# Reading the interface of a minibinder and a flatworm FABP domain

A tryptophan on one of the target's helices offers a broad aromatic face to a binder. Around it lie aliphatic side chains, a pair of lysines and a hydrophobic loop. The target is an FABP domain-containing protein from Macrostomum lignano, and the binder is a helical minibinder of 63 residues.

Target sequence: MANSELFGKWSSYRDENLEAVFTAMGVSWIGKKLGSKLNVSVSIEDASSGGSEEVQLSVKSLVLNTETRLPIDSIARWNGGTSTELNCLACWEDGKLVIHMGEAASAEELKRSGRKQVRELLDSGELLLTIIWDGITAKRWFRRD

Starting binder: MDVKKELLKVLGKGDTPLAKRVIKRHARRWAKENGIEFTAEQFDRLADEIVEDLKEEDRRRRR

Computed backbone of the complex, before any changes:
């Protein structure tokens, strides 16, 4: 079930363990140093049309702007904000936007990959991004703009 | 070549200006590879921050 409260514009203010997860994802040393020092803004929008459920994610920082449209429950190509595109499956799970990532071509295998991004609304009204990659977990907190 | 090891060697000699130039060169390359535009001021500020992080990390590692 989609959670419309996640839609909107958000600005990061706190993070945990970003460099470790960037290292696990194979980001270059200079890339993880730059990426971990940048605050980001994120826009999450309902992009559904014609019976096709989609979300649009826009990530904006001083140095990086990316935008993608992800179909819900269908596999798409996306780099997850990194340099390498993977198969991605975006799903609504218990009101959380979960994006599973990997090389597999099936939804079931992607869900078991151990690589995902989870976006959820906290009781405080803040957005929490959790990045899980091969047993490494990082978190990023956002306030609504 | 390991950019981090090169930088620690340069900083061990106290040559912070050279360390910053090396960092900016690699950051510029990374930005081009990822389609990102930095201003000269942004590169300089980020290089300063990275130099300080390296100095702090090296102190912790040697302790």
């Amino acid at each position: 079930m989609a959670n419309s409260e996640l839609f909107g514009k958000w600005s990061s203010y706190r993070d945990e363990n970003l460099e470790a997860v960037f290292t696990a994802m194979g980001v270059s040393w200079i890339g993880k140093k730059l990426g971990s020092k940048l605050n980001v803004s994120v826009s999450i929008e309902d992009a559904s049309s014609g019976g096709s459920e989609e979300v649009q994610l826009s990530v904006k920082s001083l140095v990086l702007n990316t935008e993608t449209r992800l179909p819900i429950d269908s596999i798409a190509r996306w780099n997850g904000g990194t340099s390498t595109e993977l198969n991605c499956l975006a799903c609504w799970e218990d009101g959380k936007l979960v994006i599973h990532m990997g090389e597999a071509a099936s939804a079931e295998e992607l869900k078991r990959s151990g690589r995902k991004q989870v976006r959820e609304l906290l009781d405080s009204g803040e957005l929490l991004l959790t990045i899980i990659w091969d047993g490494i977990t990082a978190k990023r907190w956002f306030r609504r703009d | 070549m390991d950019v981090k090891k090169e930088l620690l060697k340069v900083l061990g000699k106290g040559d912070t200006p050279l360390a910053k130039r090396v960092i900016k060169r690699h950051a510029r390359r990374w930005a081009k590879e990822n389609g990102i535009e930095f201003t000269a001021e942004q590169f300089d500020r980020l290089a300063d921050e990275i130099v300080e992080d390296l100095k702090e990390e090296d102190r912790r590692r040697r302790r």

All structures here are modelled, so every effect on binding is a prediction and none is a measurement.

At the start, the binder's first helix rests on target Trp29, and its second on target Ile30, Gly31 and Leu34. The loop that follows meets target Val63 and Leu64, while the third helix lies along target Trp29, Lys33, Leu34 and Lys37. Each candidate makes several replacements in the best design so far and is compared with it.

## The helical face and the neighbouring loop

Q: What is your verdict on K4Q, E49F and L54I: a help, a hindrance or neither for predicted binding?

A: Neither, really, so the starting design stays. The pose shifts, and binder position 4 trades packing on target Trp29 for a hydrogen bond to Lys33. Phe49 reaches target Leu38 as well as Lys37, but Ile54 only grazes Trp29, where leucine packed. Gains and losses may simply cancel.

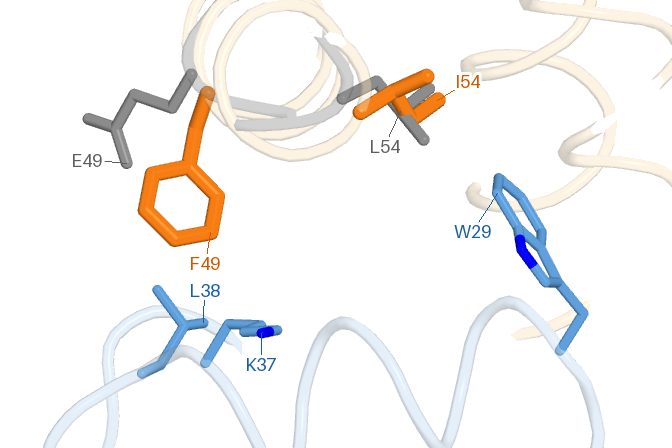
E49F and L54I near target Trp29, Lys37 and Leu38, with the old binder laid onto the new pose, old side chains gray, new ones orange and target residues blue. In every panel, a dashed line is a polar contact in that particular model; some don't hold up in repeat predictions, and the text doesn't count them.

Q: How do W30F and I36K affect the computed favourability of binding?

A: It goes up, and both are carried forward. Binder Phe30 keeps the tryptophan's contacts with target Ile30, Gly31 and Leu34 and adds Val63. In the binder's loop, Ile36 lay against target Val63 and Leu64; Lys36 runs along Leu62 through Asn65 and hydrogen-bonds to the backbone of Ser61. Lysine plausibly suits this loop because its hydrocarbon stem can pack while its tip finds a polar partner, though the smaller ring at 30 may matter as much.

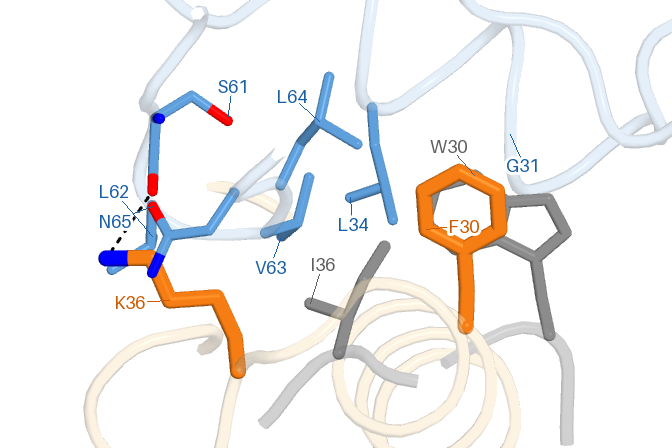
W30F and I36K beside target Gly31, Leu34 and the stretch from Ser61 to Asn65.

Q: If we swap in V3P, K4R and N34R, is the binder predicted to hold on any differently?

A: Yes, it holds on better, and this becomes the best design so far. Binder Pro3 and Arg4 rest on target Trp29, as their predecessors did. Arg34 still meets target Leu64 but lacks the asparagine's backbone hydrogen bond to Asn65. Elsewhere, binder Asp53 gains a salt bridge to target Lys33, although it and Glu57 now sit near the like-charged target Glu19. Proline and arginine both pair well with aromatic rings, but the contacts do not single out a cause.

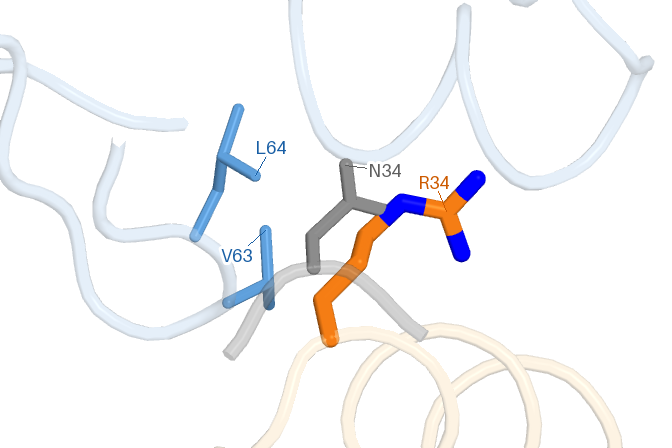
N34R next to target Val63 and Leu64.

Q: True or false: K36M, F38W and I50Y strengthen predicted binding.

A: False; it gets far weaker, and the candidate is dropped. No reliable pose emerges, so only the old contacts can guide us. Methionine lacks the amine that binder Lys36 offered to the target's loop. Tryptophan and tyrosine add bulk where binder Phe38 met target Leu62 and Val63, and where Ile50 met Trp29, Lys33 and Lys37. Lost hydrogen bonding and crowding are both possible.

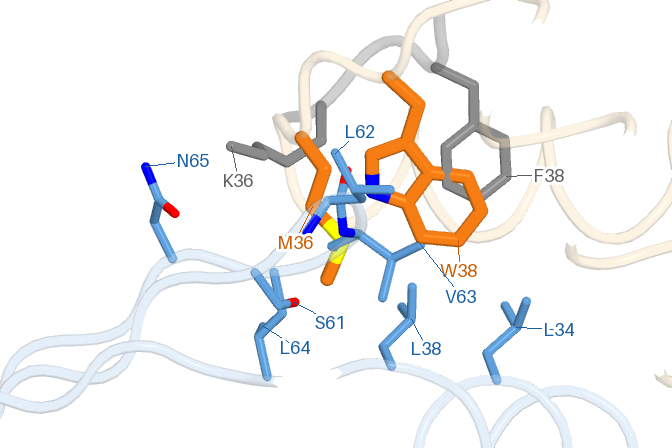
K36M and F38W laid onto the earlier pose, near target Leu34, Leu38 and Ser61 to Asn65.

Q: Are D2E, A31K and K36E a help, a hindrance or neither in the model?

A: A hindrance, and none is kept. The binder adopts a different pose in which none of the three holds a lasting contact. Previously, binder Asp2 touched target Trp29, Ala31 touched Val63, and Lys36 lay along the loop. Glutamate cannot donate a hydrogen bond to a backbone carbonyl, and a long, charged side chain at 31 may fit poorly against valine.

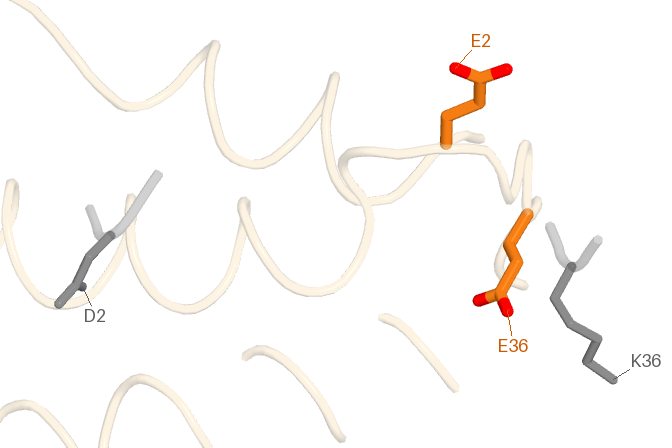
K36E and D2E, with the old binder laid onto the new pose and no target residue close enough to draw.

## Around the target's lysines and Leu34

Q: What happens to the predicted favourability of binding with A31F, E49Q and D53S?

A: It falls steeply, and the best design so far stands. The model finds no convincing placement. The candidate removes the acids at binder 49 and 53, which faced target Lys37, and with them Asp53's salt bridges to Lys33 and Lys37. It also puts a large ring where alanine sat against target Val63. Either change could be responsible.

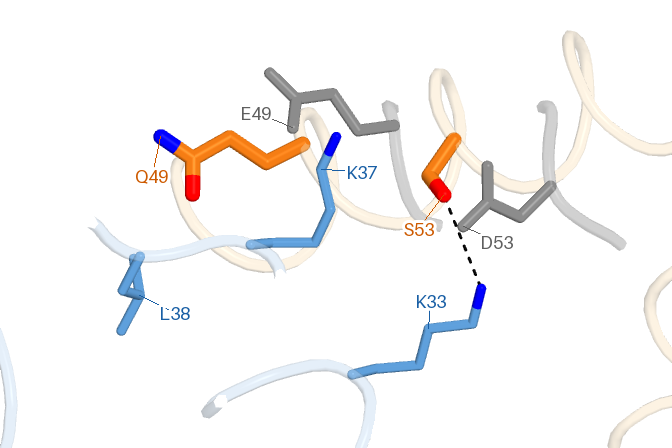
D53S and E49Q near target Lys33, Lys37 and Leu38.

Q: With E37D, I50M and L54F swapped in, does the modelled grip change?

A: Yes, it loosens, so these are set aside. Binder Ile50 spanned target Trp29, Lys33 and Lys37, whereas Met50 meets Lys33 and Leu34, and Asp53 loses its bridge to Lys33. Phe54 stays on target Trp29, while Asp37 gives up a marginal touch on Leu62. A flexible methionine may seat the third helix less well than a branched side chain.

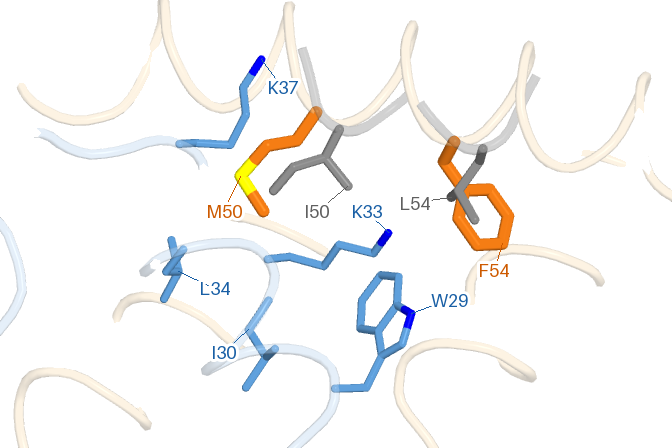
I50M and L54F among target Trp29, Ile30, Lys33, Leu34 and Lys37.

Q: True or false: G12K, I23F and F38L strengthen predicted binding.

A: True, it improves, and all three join the best design so far. Binder Ile23 only brushed target Ile30, but the larger Phe23 packs against it. Binder Leu38 keeps target Leu62 and gives up Val63, while Phe43 gains Leu34, perhaps because the smaller neighbour leaves room. Position 12 has no regular contact before or after. The gain comes despite binder Glu49 leaving target Lys37 and Asp53 losing Lys33, although Asp53 also escapes Glu19.

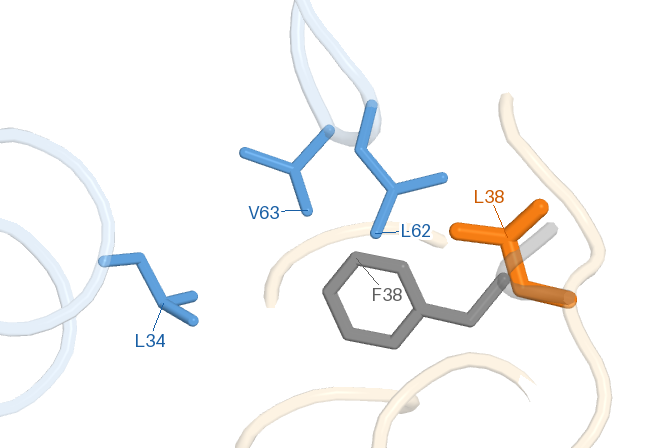
F38L beside target Leu34, Leu62 and Val63.

Q: Would you call R4S, F23L and A27K a help, a hindrance or neither for predicted binding?

A: A major hindrance; the candidate is discarded, with no trustworthy pose to inspect. It shrinks binder Arg4 and Phe23, which covered target Trp29 and Ile30. It also puts lysine where Ala27 sat against target Leu34, a hydrophobic spot that probably has little room for a long, charged side chain.

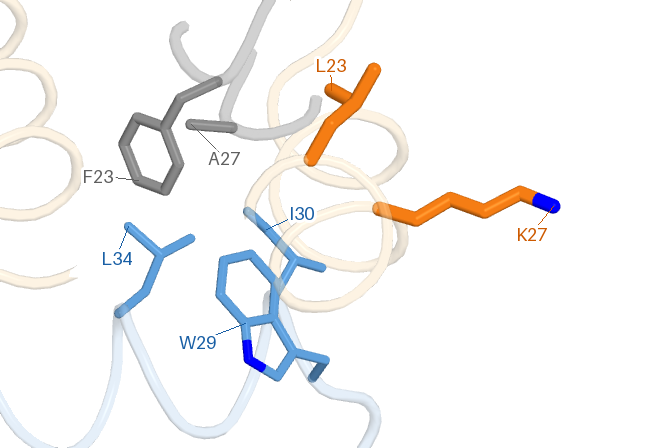
F23L and A27K laid onto the earlier pose, by target Trp29, Ile30 and Leu34.

## The hydrophobic patch from Ile30 to Val63

Q: How is the computed favourability of binding affected by P3Y, A31L and R34E?

A: It drops sharply, and nothing is carried forward. Binder position 3 moves from target Trp29 to Ile30. Glu34 merely skims target Val63, where arginine lay on Leu64. Binder Leu31 adds target Leu34 to the alanine's contact with Val63, yet Phe30 loses Val63 and Phe43 loses Leu34 and Leu62. The larger residue at 31 may be displacing its aromatic neighbours.

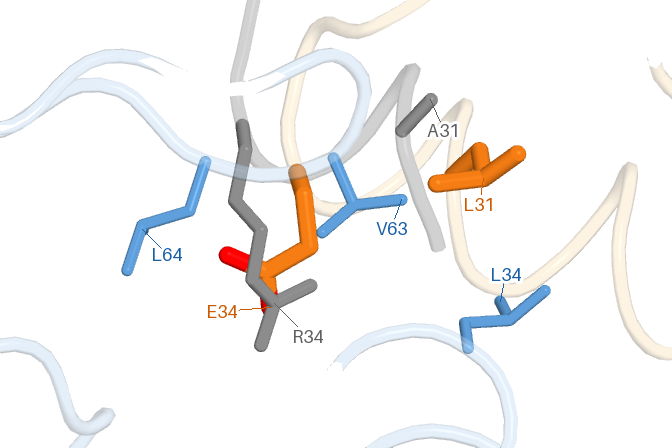
A31L and R34E near target Leu34, Val63 and Leu64.

Q: If we swap in F30Y, K36Y and I50D, is the binder expected to hold on differently?

A: Yes, it loses much of its hold, and the candidate is rejected. Binder Tyr30 misses target Val63, and Tyr36 keeps only Leu62, without the lysine's hydrogen bond to Ser61. Asp50 forms a salt bridge with target Lys37 but leaves Trp29. Binder Ala31 and Phe43 lose packing too. The new ion pair apparently cannot repay so much lost hydrophobic contact.

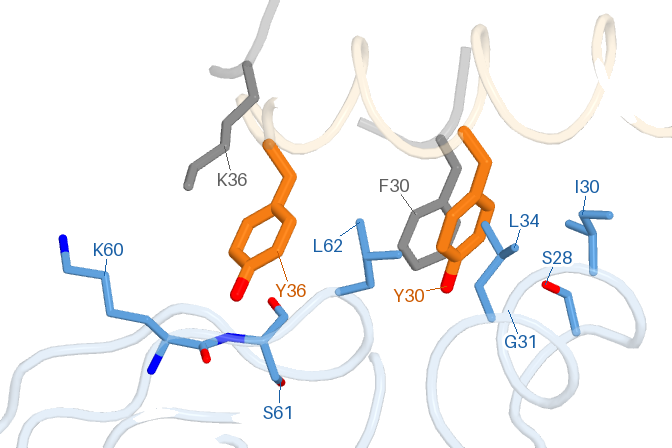
K36Y and F30Y near target Ile30, Gly31, Leu34, Ser61 and Leu62.

Q: True or false: L38Y and I50V strengthen predicted binding.

A: False; it gets much weaker, and the pair is not adopted. Binder Val50 retains the isoleucine's partners, target Trp29, Lys33 and Lys37. Tyr38, however, hardly reaches target Leu62, on which leucine packed. Suspicion falls on the bulkier, more polar tyrosine, although that contact change is small for so large a drop.

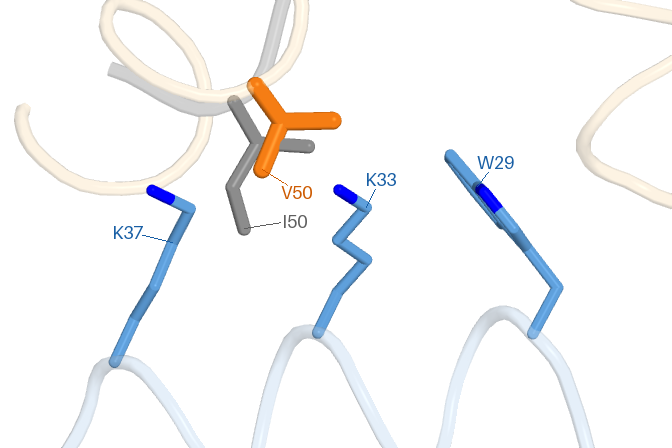
I50V against target Trp29, Lys33 and Lys37.

Q: What is your verdict on R4F, L38W and F43D for modelled binding: help, hindrance or neither?

A: A large hindrance, so the best design so far is unchanged. Binder Phe4 stays on target Trp29, and Trp38 moves from Leu62 to Leu34 and Val63. Binder Phe43 had covered all three of those aliphatic residues, but Asp43 holds none. A short, charged side chain is a poor match for this oily patch, and tryptophan seems unable to compensate.

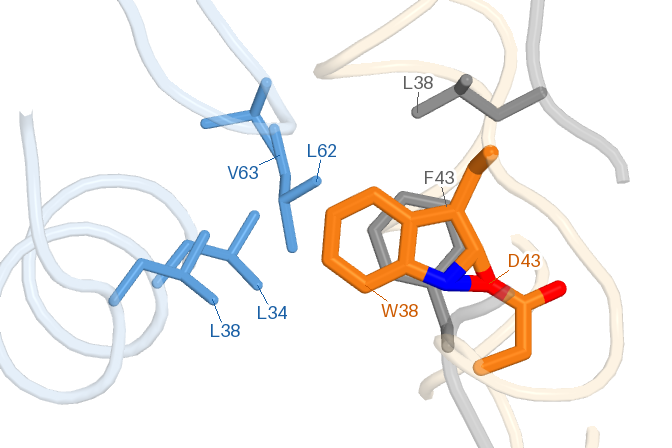
L38W and F43D by target Leu34, Leu38, Leu62 and Val63.

Q: Where does the predicted favourability of binding go with R4T, F30L and L46Y?

A: Far down, and these are left behind. With no dependable pose, any explanation is tentative. Threonine offers target Trp29 less surface than binder Arg4 did, and leucine may not span Ile30, Gly31, Leu34 and Val63 as Phe30 did. Tyrosine could also crowd the place where binder Leu46 met target Lys37 and Leu38.

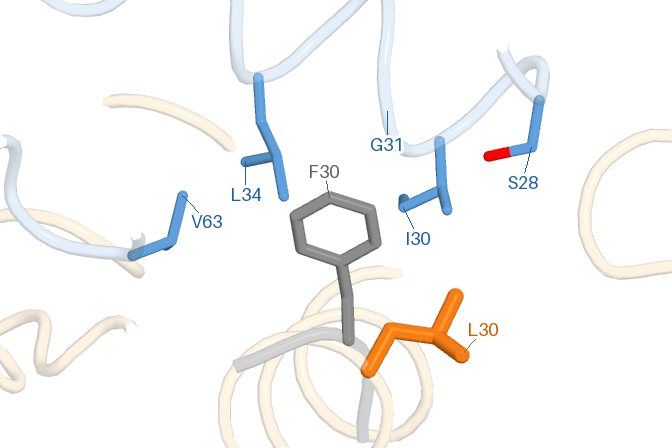
F30L laid onto the earlier pose, near target Ile30, Gly31, Leu34 and Val63.

## The binder's third helix and its neighbours

Q: Does swapping in P3S, L38F and D53S change the predicted hold?

A: Yes, it weakens greatly, and the candidate goes no further. Binder Ser3 only glances off target Trp29 and Ile30, where proline packed on Trp29, and Ser53 forfeits the salt bridge to Lys37. Phe38 still meets target Leu62, but binder Phe43 loses Leu34, the contact it gained when leucine arrived at 38. All three could contribute.

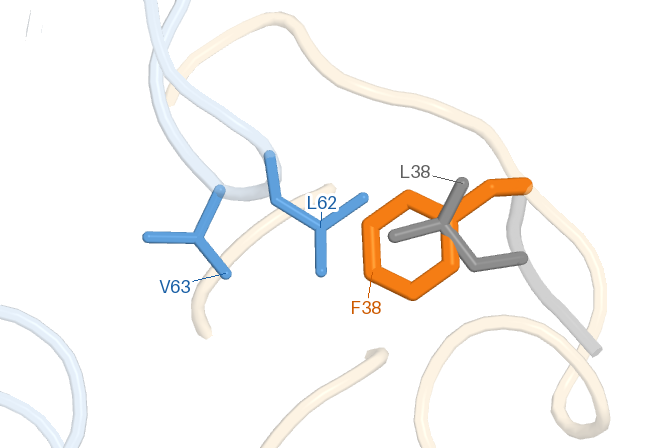
L38F beside target Leu62 and Val63.

Q: True or false: T39S, I50V and D53E strengthen predicted binding.

A: True, it improves, and all three are kept. Binder Asp53 paired only with target Lys37; the longer Glu53 reaches Lys33 too, despite lying near Glu19. Binder Glu49 also pairs with Lys37, and Phe23 gains Trp29. Val50 preserves its contacts, and position 39 has no regular partner either way. Extra charge pairing is a plausible cause. Valine's acceptance here also suggests that L38Y was the trouble in the earlier I50V candidate.

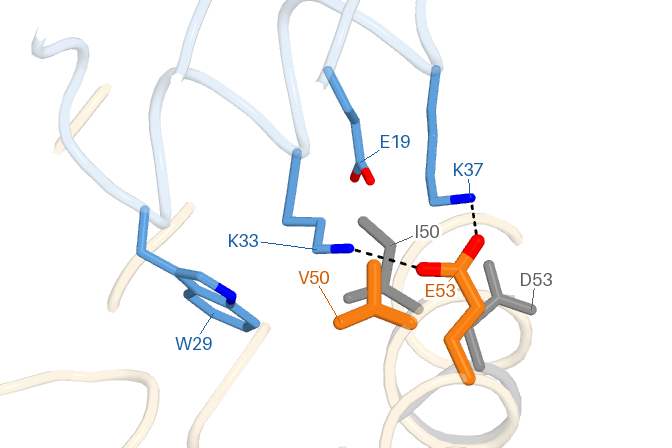
I50V and D53E near target Glu19, Trp29, Lys33 and Lys37.

Q: Are E53R and L54V a help, a hindrance or neither for computed binding?

A: A severe hindrance, and neither is retained. Binder Arg53 sets a positive charge beside target Lys37, where glutamate bridged both lysines. Val54 still touches target Trp29, but binder Val50 loses Trp29 and Lys37. Repulsion is the likeliest explanation, and a new bridge from binder Glu57 to target Lys33 does not offset the loss.

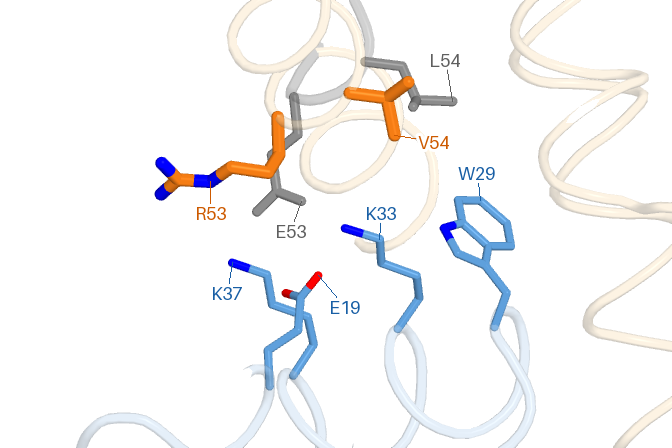
E53R and L54V near target Glu19, Trp29, Lys33 and Lys37.

Q: How do K5E, Q42T and E49I affect the predicted favourability of binding?

A: It goes down, and the best design so far stays. Binder Ile49 packs on target Lys37 but cannot make glutamate's salt bridge. Thr42 loses a faint touch on target Leu62, and position 5 has no consistent contact in either form. Binder Ala31 and Phe43 also slip off target Val63, and Phe43 off Leu34, so the cost may extend beyond the ion pair.

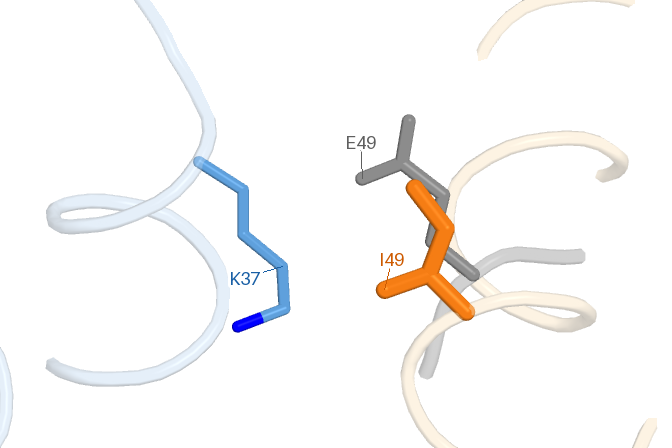
E49I beside target Lys37.

## The whole interface

The overall best is the candidate that added T39S, I50V and D53E. It also carries V3P, K4R, G12K, I23F, W30F, N34R, I36K and F38L. Its modelled interface is confident, and it is predicted to bind far better than the start.

Final binder: MDPRKELLKVLKKGDTPLAKRVFKRHARRFAKERGKELSAEQFDRLADEVVEELKEEDRRRRR

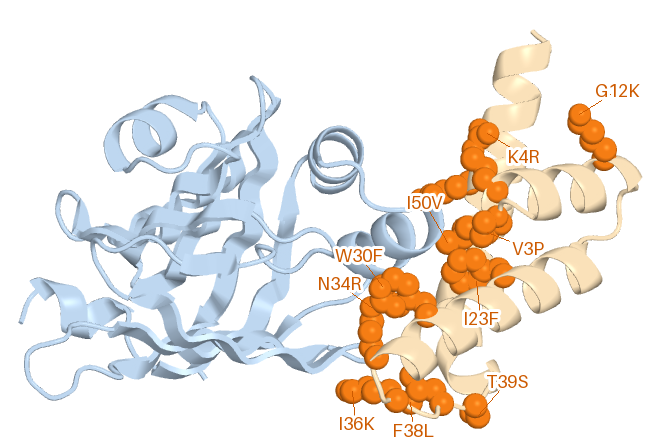
The final complex, with the target pale blue, the binder pale orange and side chains that differ from the start as orange spheres.

Because the replacements came in groups, what this target wants is inferred from patterns. The predictions favor surrounding target Trp29 with binder Pro3, Arg4, Leu7, Phe23, Leu54 and a branched hydrophobic residue at 50. They favor phenylalanines at binder 30 and 43 over the patch formed by target Ile30, Leu34, Leu62 and Val63, with small alanines at 27 and 31 and leucine at 38. Along the target's loop, they favor Arg34 on Leu64, and Lys36 for its combination of packing and hydrogen bonding. Opposite target Lys33 and Lys37, they favor glutamates at binder 49 and 53.

The predictions weigh against extra bulk at binder 27 and 31, tryptophan or tyrosine at 38, acids at 36, 43 or 50, and serine or a positive charge at 53.